# A nanobody against bacterial ribosomal protein uL23

The starting design was a 120-residue nanobody that sat with all three CDR loops against uL23, a protein of the bacterial large ribosomal subunit. Every structure here was generated by a model, and every effect on binding was predicted from those structures rather than measured.

Target: MRPVHEIIHRAVVTEKSVMERAHSRYAFEVASDASKPVIRQAVEDFFKVNVVSVRTIKVPEKKRRFGRYPGKKPVWKKAIVTLKEGQKIEMLEAE

Starting design: QVQLVESGGGMVQPGGSLRLSCAASGFTHPALVLSWVRRAPGKGPEWVSDIVVATDKTYYADSVKGRFTISRDNAKNTLYLQMNSLKPEDTALYYCVKYYMRGLELRDSWGQGTQVTVSS

Folding the sequences together gives this model.
């Protein structure tokens, strides 16, 4: 069993992702082995929101260097969640 | 300052029960998940249980499922772990852990731990 606190690692903030929040979309870095239903449930439970869709994207990390072949980079998983119309995740809004 | 103080540990015979408590104070960030983690002598930390604060949904490591129950009292800011049918392999220092968002990252805060010893 994977601990539920390990599903969502961080919120992803870029200029694009901040503008997407006006459309109730939030981006997160998530556990690489987390399925869409697991991600949906974690977000709904953590932030007390309704998630209407989840998309996942495998993202290469471009700035890391390891070992003998410094261009080889670990993949991480990004989740884009869309909330029920009008809902926001208040603790992710900067204050 | 977040401060987590565990209590309720002690020595118990196999098959016995203990109830651990964790009192929380000084919250500046609301918790997303409260957890119990244990560290047996000479071993790394082992996750025991999570409770999701917004929904009270609970999750358990397979090694404790059916024997341990996590719960909390929101009014008292207290997290509990009811441990039944204790086994010698449950002997460990038990930590209360708070997971919360600070800025963009999930962060953790740990208590000092309470010792549970199950004599064989």
């Amino acid at each position: 069993m994977r601990p539920v606190h390990e599903i969502i690692h961080r919120a992803v903030v870029t200029e694009k992702s901040v503008m997407e929040r006006a459309h109730s979309r939030y981006a997160f870095e998530v556990a690489s082995d987390a399925s869409k239903p697991v991600i949906r449930q974690a977000v709904e439970d953590f932030f007390k929101v309704n998630v209407v869709s989840v998309r996942t994207i495998k993202v290469p990390e471009k700035k890391r260097r390891f070992g003998r072949y410094p261009g080889k980079k670990p993949v991480w998983k990004k989740a884009i969640v869309t909330l029920k119309e009008g809902q926001k995740i208040e603790m992710l809004e900067a204050e | 300052q977040v401060q987590l103080v565990e209590s309720g540990g002690g020595m118990v015979q196999p098959g016995g029960s203990l109830r651990l408590s964790c009192a929380a104070s000084g919250f500046t960030h609301p918790a997303l998940v409260l957890s119990w983690v244990r560290r047996a002598p000479g071993k790394g930390p082992e996750w025991v249980s999570d409770i999701v604060v917004a929904t009270d949904k609970t999750y358990y490591a397979d090694s404790v499922k059916g024997r341990f129950t996590i719960s909390r009292d929101n009014a008292k800011n207290t997290l509990y772990l009811q441990m039944n049918s204790l086994k010698p392999e449950d002997t460990a220092l038990y930590y209360c852990v708070k997971y919360y968002m600070r800025g963009l990252e999930l962060r953790d805060s740990w208590g000092q731990g309470t010792q549970v010893t199950v004599s064989s």

Numbering runs sequentially along each chain, not by an antibody scheme. In CDR1, Leu32 lay against target Phe47 and Met91, and Val33 against target His5 and Phe46. In CDR2, Asp50 hydrogen-bonded to the backbone of target Val4 and His5, while Lys57 formed a salt bridge with target Asp45. In CDR3, Leu104 and Leu106 paired their backbones with a target strand at Ala11 and His9. Each round made swaps in the working design, the best binder up to that point, and was compared with it.

## CDR3 and the neighbouring loops

Round 1 combined Y99G, G103R and L106R in CDR3 and ranked far lower. Tyr99 had packed and hydrogen-bonded against target His5, Leu106 had paired with the target strand, and Gly103 had no stable partner. The variant could not be placed reliably. Losing the aromatic ring was one possible cause.

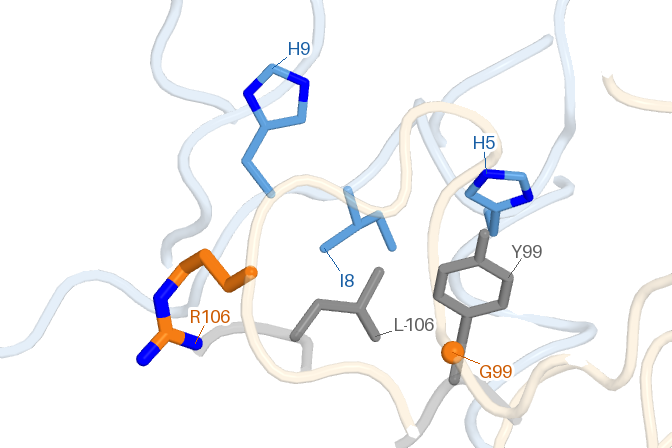
L106R and Y99G, laid onto the earlier pose near target His5, Ile8 and His9, with old side chains gray, new ones orange and target residues blue. Here and below, any dashes link polar atoms that lie close in one sampled model; the description keeps to bonds found in a majority of the models.

Round 2 tried V52N, M101V and G103I, a set expected to hurt badly. Val52 in CDR2 had rested on target Asp45 and Phe46, and Met101 in CDR3 on target Met91. Making one polar and shortening the other may have weakened hydrophobic packing, but no dependable pose emerged to show it.

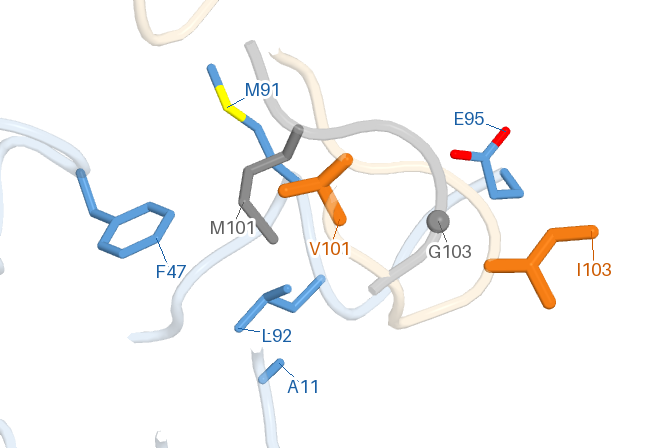
M101V and G103I near target Ala11, Phe47, Met91 and Leu92.

In round 3, T55V in CDR2 ranked higher. Valine kept threonine's branched shape and its contact with target Asp45, replacing a hydroxyl with a methyl. Binder Ala54 gained contact with target Lys48, and binder Tyr59 replaced framework Trp47 against target Met1. A small nonpolar group apparently sat better here, and Val55 entered the working design.

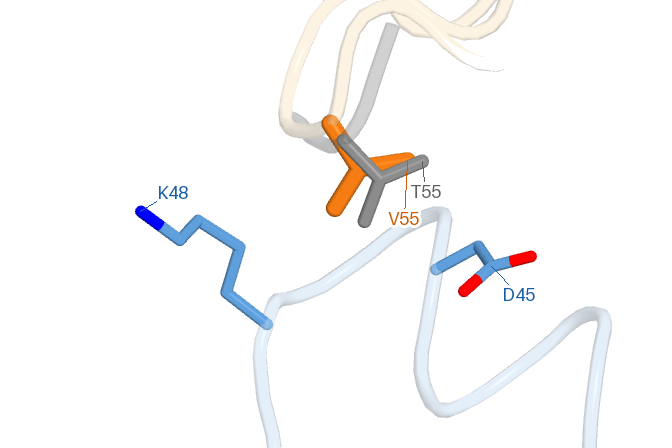
T55V beside target Asp45 and Lys48.

L32W, V52Y and E105F, one swap per CDR, ranked much lower in round 4. Leu32 and Val52 had both touched target Phe46, and Glu105 had lain against target Arg10. The new rings may have crowded a close fit, though the variant's placement was too uncertain to tell.

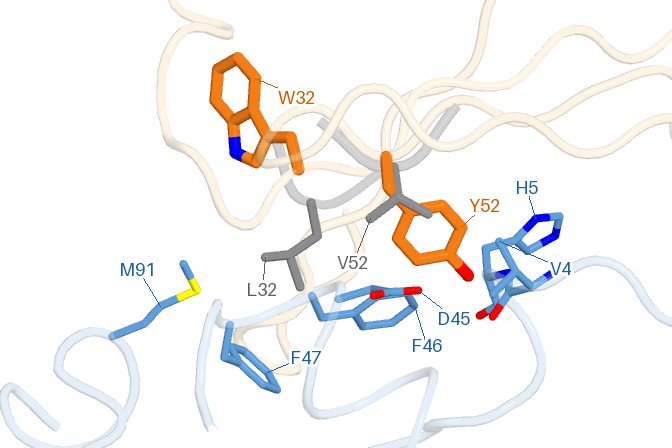
V52Y and L32W, laid onto the earlier pose near target Asp45, Phe46, Phe47 and Met91.

Round 5 tested G103R alone, and it ranked higher. This CDR3 glycine had grazed target Leu92 and Glu95; arginine grazed only the latter. Opposite charges may have attracted, but such light contact did not establish a cause. Arg103 was kept, and its gain pointed to the other two swaps as the likelier trouble in round 1.

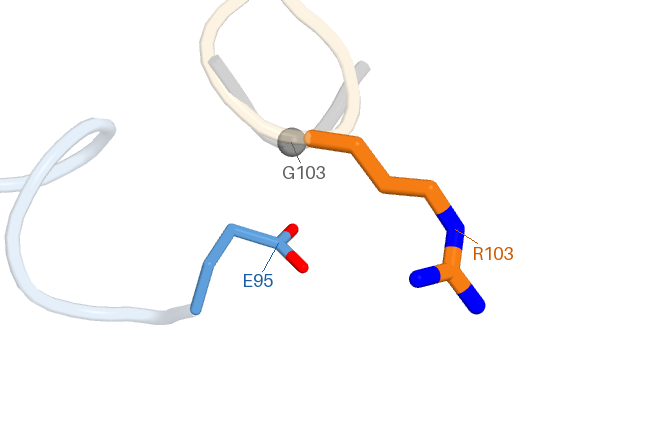
G103R beside target Glu95.

## Around the target's helices

Round 6, A54G in CDR2, left the ranking about level. Alanine had only brushed target Asp45, Phe46 and Lys48. Glycine still brushed that lysine, and binder Asp50 added packing against target His5. The methyl group seemed dispensable, but the swap was not adopted in this round.

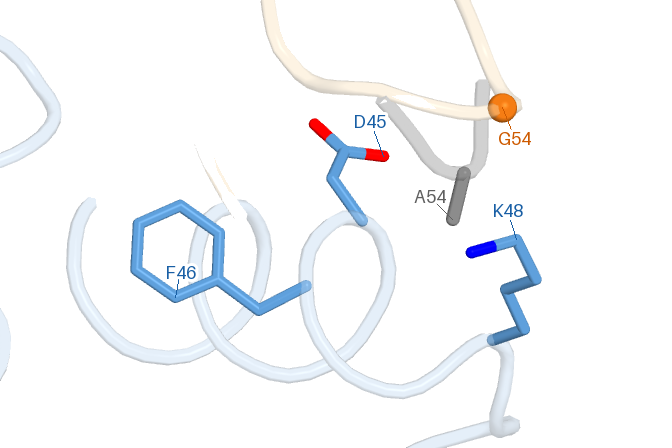
A54G near target Asp45, Phe46 and Lys48.

Round 7 brought P30R, Y59W and L106G, together expected to hurt greatly. Pro30 in CDR1 had skimmed target Met91, Tyr59 in CDR2 had covered target Met1 and Val4, and Leu106 had bonded to target His9. Glycine might have loosened that backbone pairing, but without a trustworthy pose the cause stayed open.

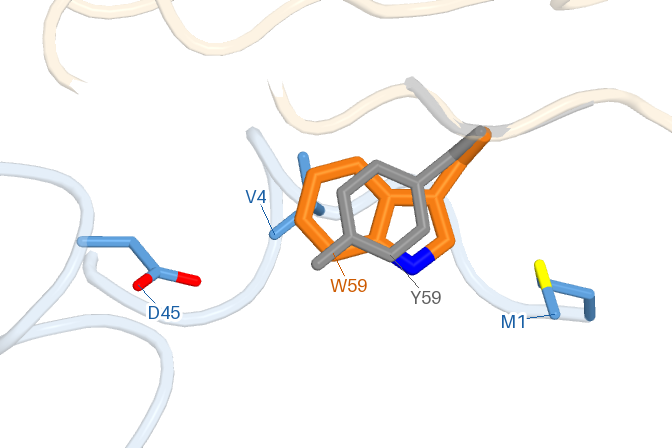
Y59W, laid onto the earlier pose near target Met1, Val4 and Asp45.

With V33A in round 8, the design ranked lower. This CDR1 valine had nestled against target Val4, His5 and Phe46, whereas alanine scarcely reached the last two. Binder Leu106 picked up target His5, but binder Asp50 lost its hydrogen bonds to the target backbone. Valine's bulk probably both filled the space and helped seat the neighbouring polar contacts.

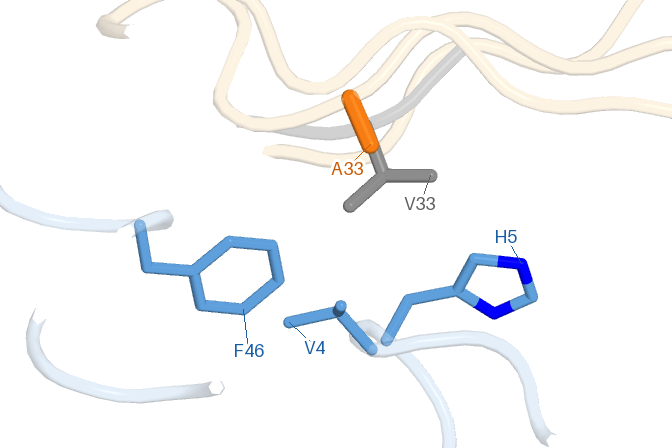
V33A among target Val4, His5 and Phe46.

Round 9 made V55N, which ranked far lower. Asparagine replaced packing against target Asp45 with a hydrogen bond, and binder Tyr59 bonded to the same aspartate. A new hydrogen bond must repay the cost of stripping water from its partners, and these may not have done so.

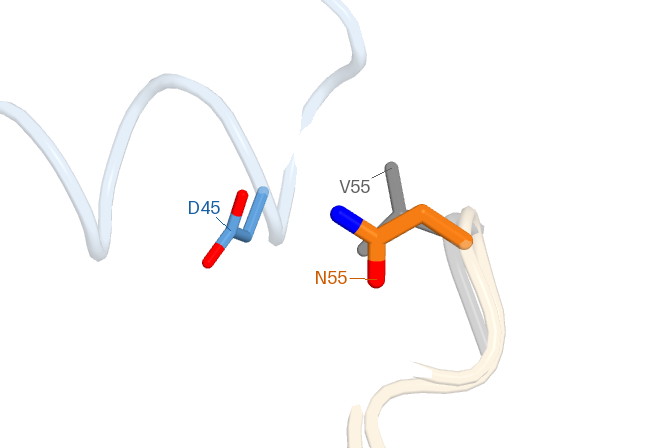
V55N beside target Asp45.

The round 10 swaps, L32V, V55K and K57H, were expected to hurt severely. The shorter Val32 lost target Phe47, Lys55 leaned on target Lys48 instead of Asp45, and His57 traded the salt bridge to target Asp45 for a hydrogen bond and packing. Lost reach, adjacent positive charges and the missing ion pair could each have contributed.

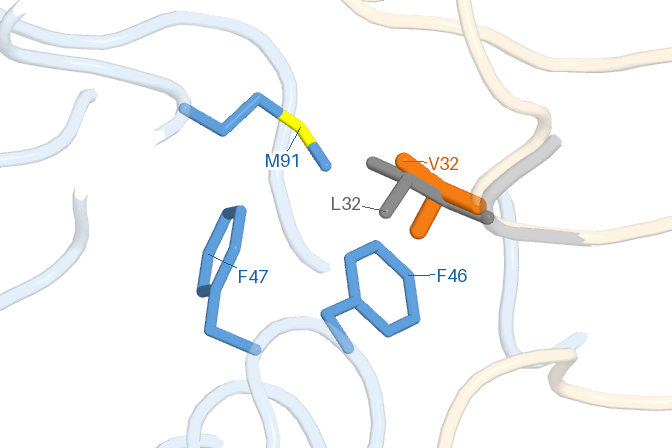
L32V near target Phe46, Phe47 and Met91.

Round 11 joined L32V to S35I and A54G and also ranked far lower. Leu32 had spanned target Phe46, Phe47 and Met91, while Ser35 in CDR1 had just reached target His5. No reliable pose was found. Since A54G alone had been neutral, suspicion fell on the CDR1 swaps.

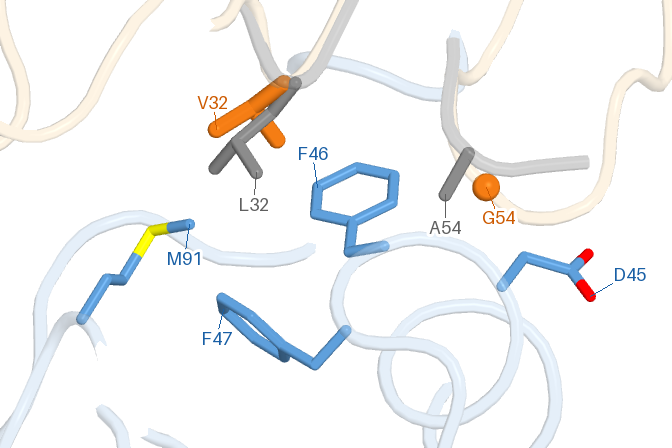
L32V and A54G, laid onto the earlier pose near target Asp45, Phe46, Phe47 and Met91.

## The strand edge and the CDR2 face

In round 12, L104E in CDR3 ranked far lower. Leucine had paired its backbone with target Ala11 and tucked against target Ala11, Val13 and Leu92. Glutamate held no lasting contact, and the binder shifted on the target. A charged group was probably a poor match for this nonpolar patch.

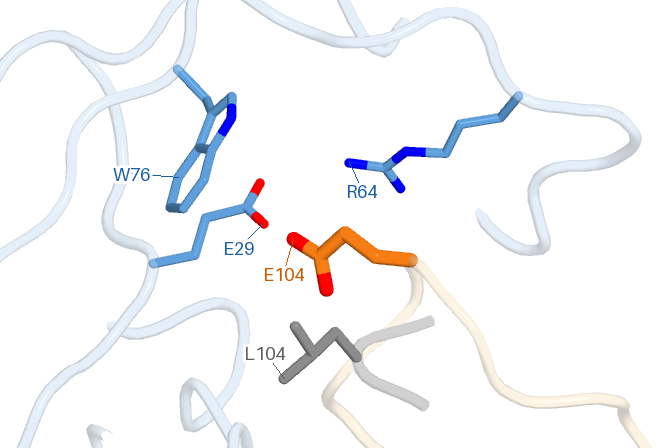
L104E, with the old binder laid onto the new pose near target Glu29, Arg64 and Trp76.

V55L, in round 13, was expected to hurt a great deal. Leucine kept target Asp45 and reached target Lys48, but binder Val33 lost target Val4, and binder Asp50 lost its bond to the backbone of target His5. The longer side chain may have nudged the binder off its seat. Taken with threonine and asparagine, this suggested that position 55 needed valine's compact shape as well as its nonpolar character.

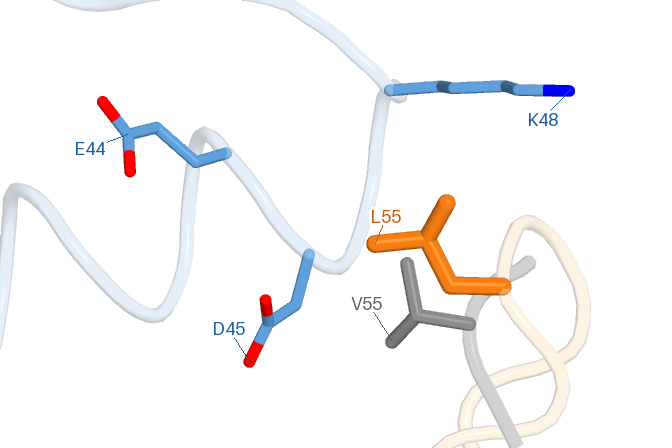
V55L near target Glu44, Asp45 and Lys48.

Round 14 introduced D50E, A54Y and L106I and ranked lower. Glu50, one carbon longer, still bonded to the backbone of target Val4 and the side chain of target His5, but missed the His5 backbone. Tyr54 reached target Phe47 and Met91, and Ile106 added packing against target His9 and Phe46. Meanwhile, binder Leu32 lost target Phe47 and binder Val33 lost target Val4. The new contacts seemingly did not make up for those displaced.

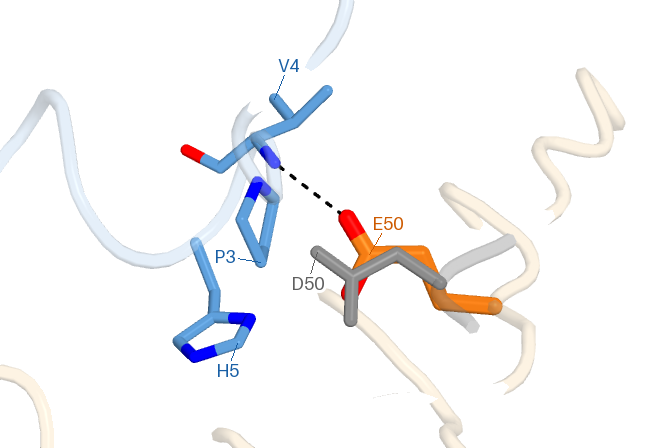
D50E beside target Pro3, Val4 and His5.

For round 15, V33Y, Y59A and Y99G gave a much lower ranking. The original residues had together surrounded target Val4 and His5. Crowding at position 33 and the loss of two rings were both plausible causes, but the variant had no convincing placement.

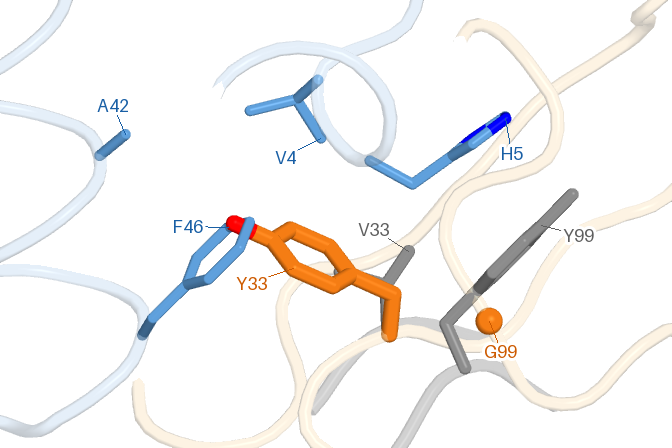
V33Y and Y99G, laid onto the earlier pose near target Val4, His5, Ala42 and Phe46.

Round 16 tried L104I, and it ranked far lower. Where leucine had fitted against target Ala11, Val13 and Leu92, its isomer yielded no reliable pose. Isoleucine is similarly hydrophobic but branches closer to the backbone, so this site appeared to select for shape too.

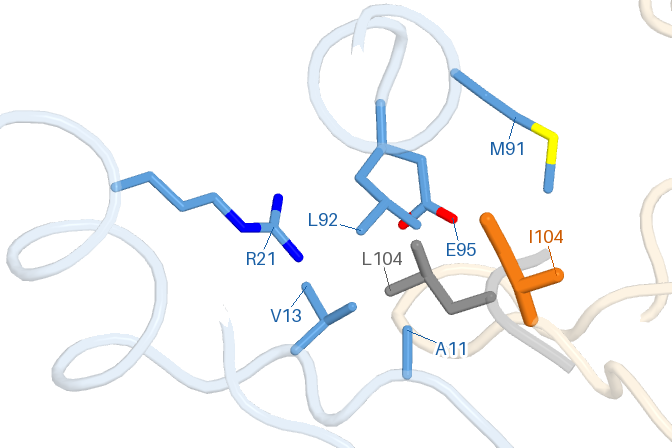
L104I near target Ala11, Val13, Met91 and Leu92.

Y59L, R103Y and L106V were expected to hurt heavily in round 17. Leu59 kept target Val4 but lost target Met1, Tyr103 grazed target Glu95 without a positive charge, and Val106 preserved the strand pairing. Binder Asp50 lost its bond to the backbone of target Val4, and CDR1 packing thinned as in round 14. No single swap could be blamed.

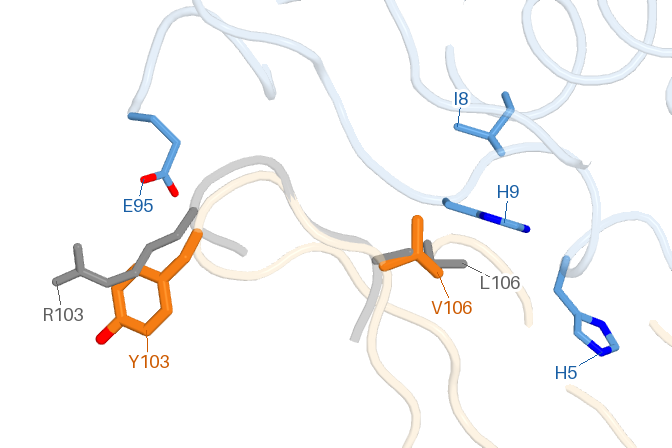
L106V and R103Y near target His5, Ile8, His9 and Glu95.

Round 18 combined A54G, K57R and Y99W and ranked higher. Gly54 only brushed target Lys48, Arg57 kept the salt bridge to target Asp45, and Trp99 lay against target His5 without tyrosine's hydrogen bond. Binder Asp50 added packing on that histidine, and binder Met101 took over target Phe47 from binder Leu32. The broader ring or arginine's spread-out charge may have helped, but neither was tested alone. All three swaps were kept.

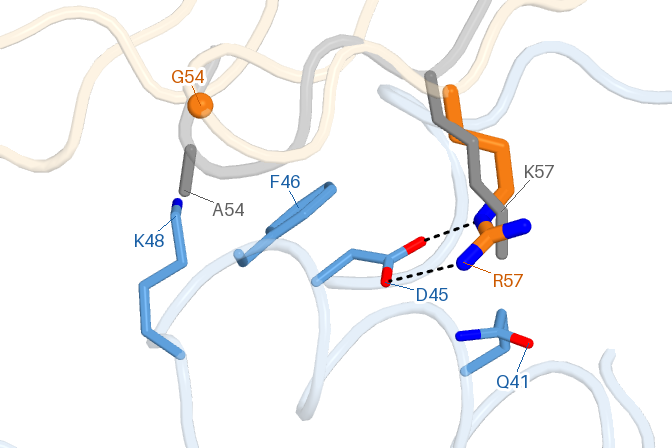
K57R and A54G near target Gln41, Asp45, Phe46 and Lys48.

## The whole interface

The best design came from round 18 and carried A54G, T55V, K57R, Y99W and G103R. It ranked far higher than the start, and its interface was predicted with confidence.

Final design: QVQLVESGGGMVQPGGSLRLSCAASGFTHPALVLSWVRRAPGKGPEWVSDIVVGVDRTYYADSVKGRFTISRDNAKNTLYLQMNSLKPEDTALYYCVKWYMRRLELRDSWGQGTQVTVSS

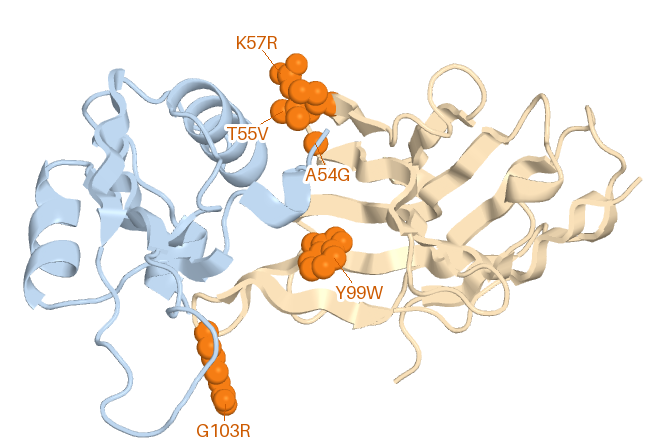
The final complex, with the target pale blue, the binder pale orange and side chains that differ from the start as orange spheres.

The predictions favored a binder that enclosed target Val4 and His5, with valine at 33 for packing, aspartate at 50 for hydrogen bonds to the backbone, and an aromatic ring at 99. At target Asp45, they favored a compact valine at 55 and a positive side chain at 57. Binder Leu32, Val52 and Met101 supplied nonpolar cover for target Phe46, Phe47 and Met91, though they were changed only in combinations. Along the target strand, the preferred design paired its backbone through positions 104 and 106, with leucine specifically at 104 and arginine at 103 near target Glu95.

The predictions argued against shrinking Val33, putting a polar or longer side chain at 55, and altering the charge or branching of Leu104. Combinations that stripped the ring from 99 or put large rings at 32, 33 or 52 also fared poorly. Extra contacts were no guarantee of better predicted binding, and variants that gained them while losing a hydrogen bond from binder position 50 to the target backbone consistently ranked lower.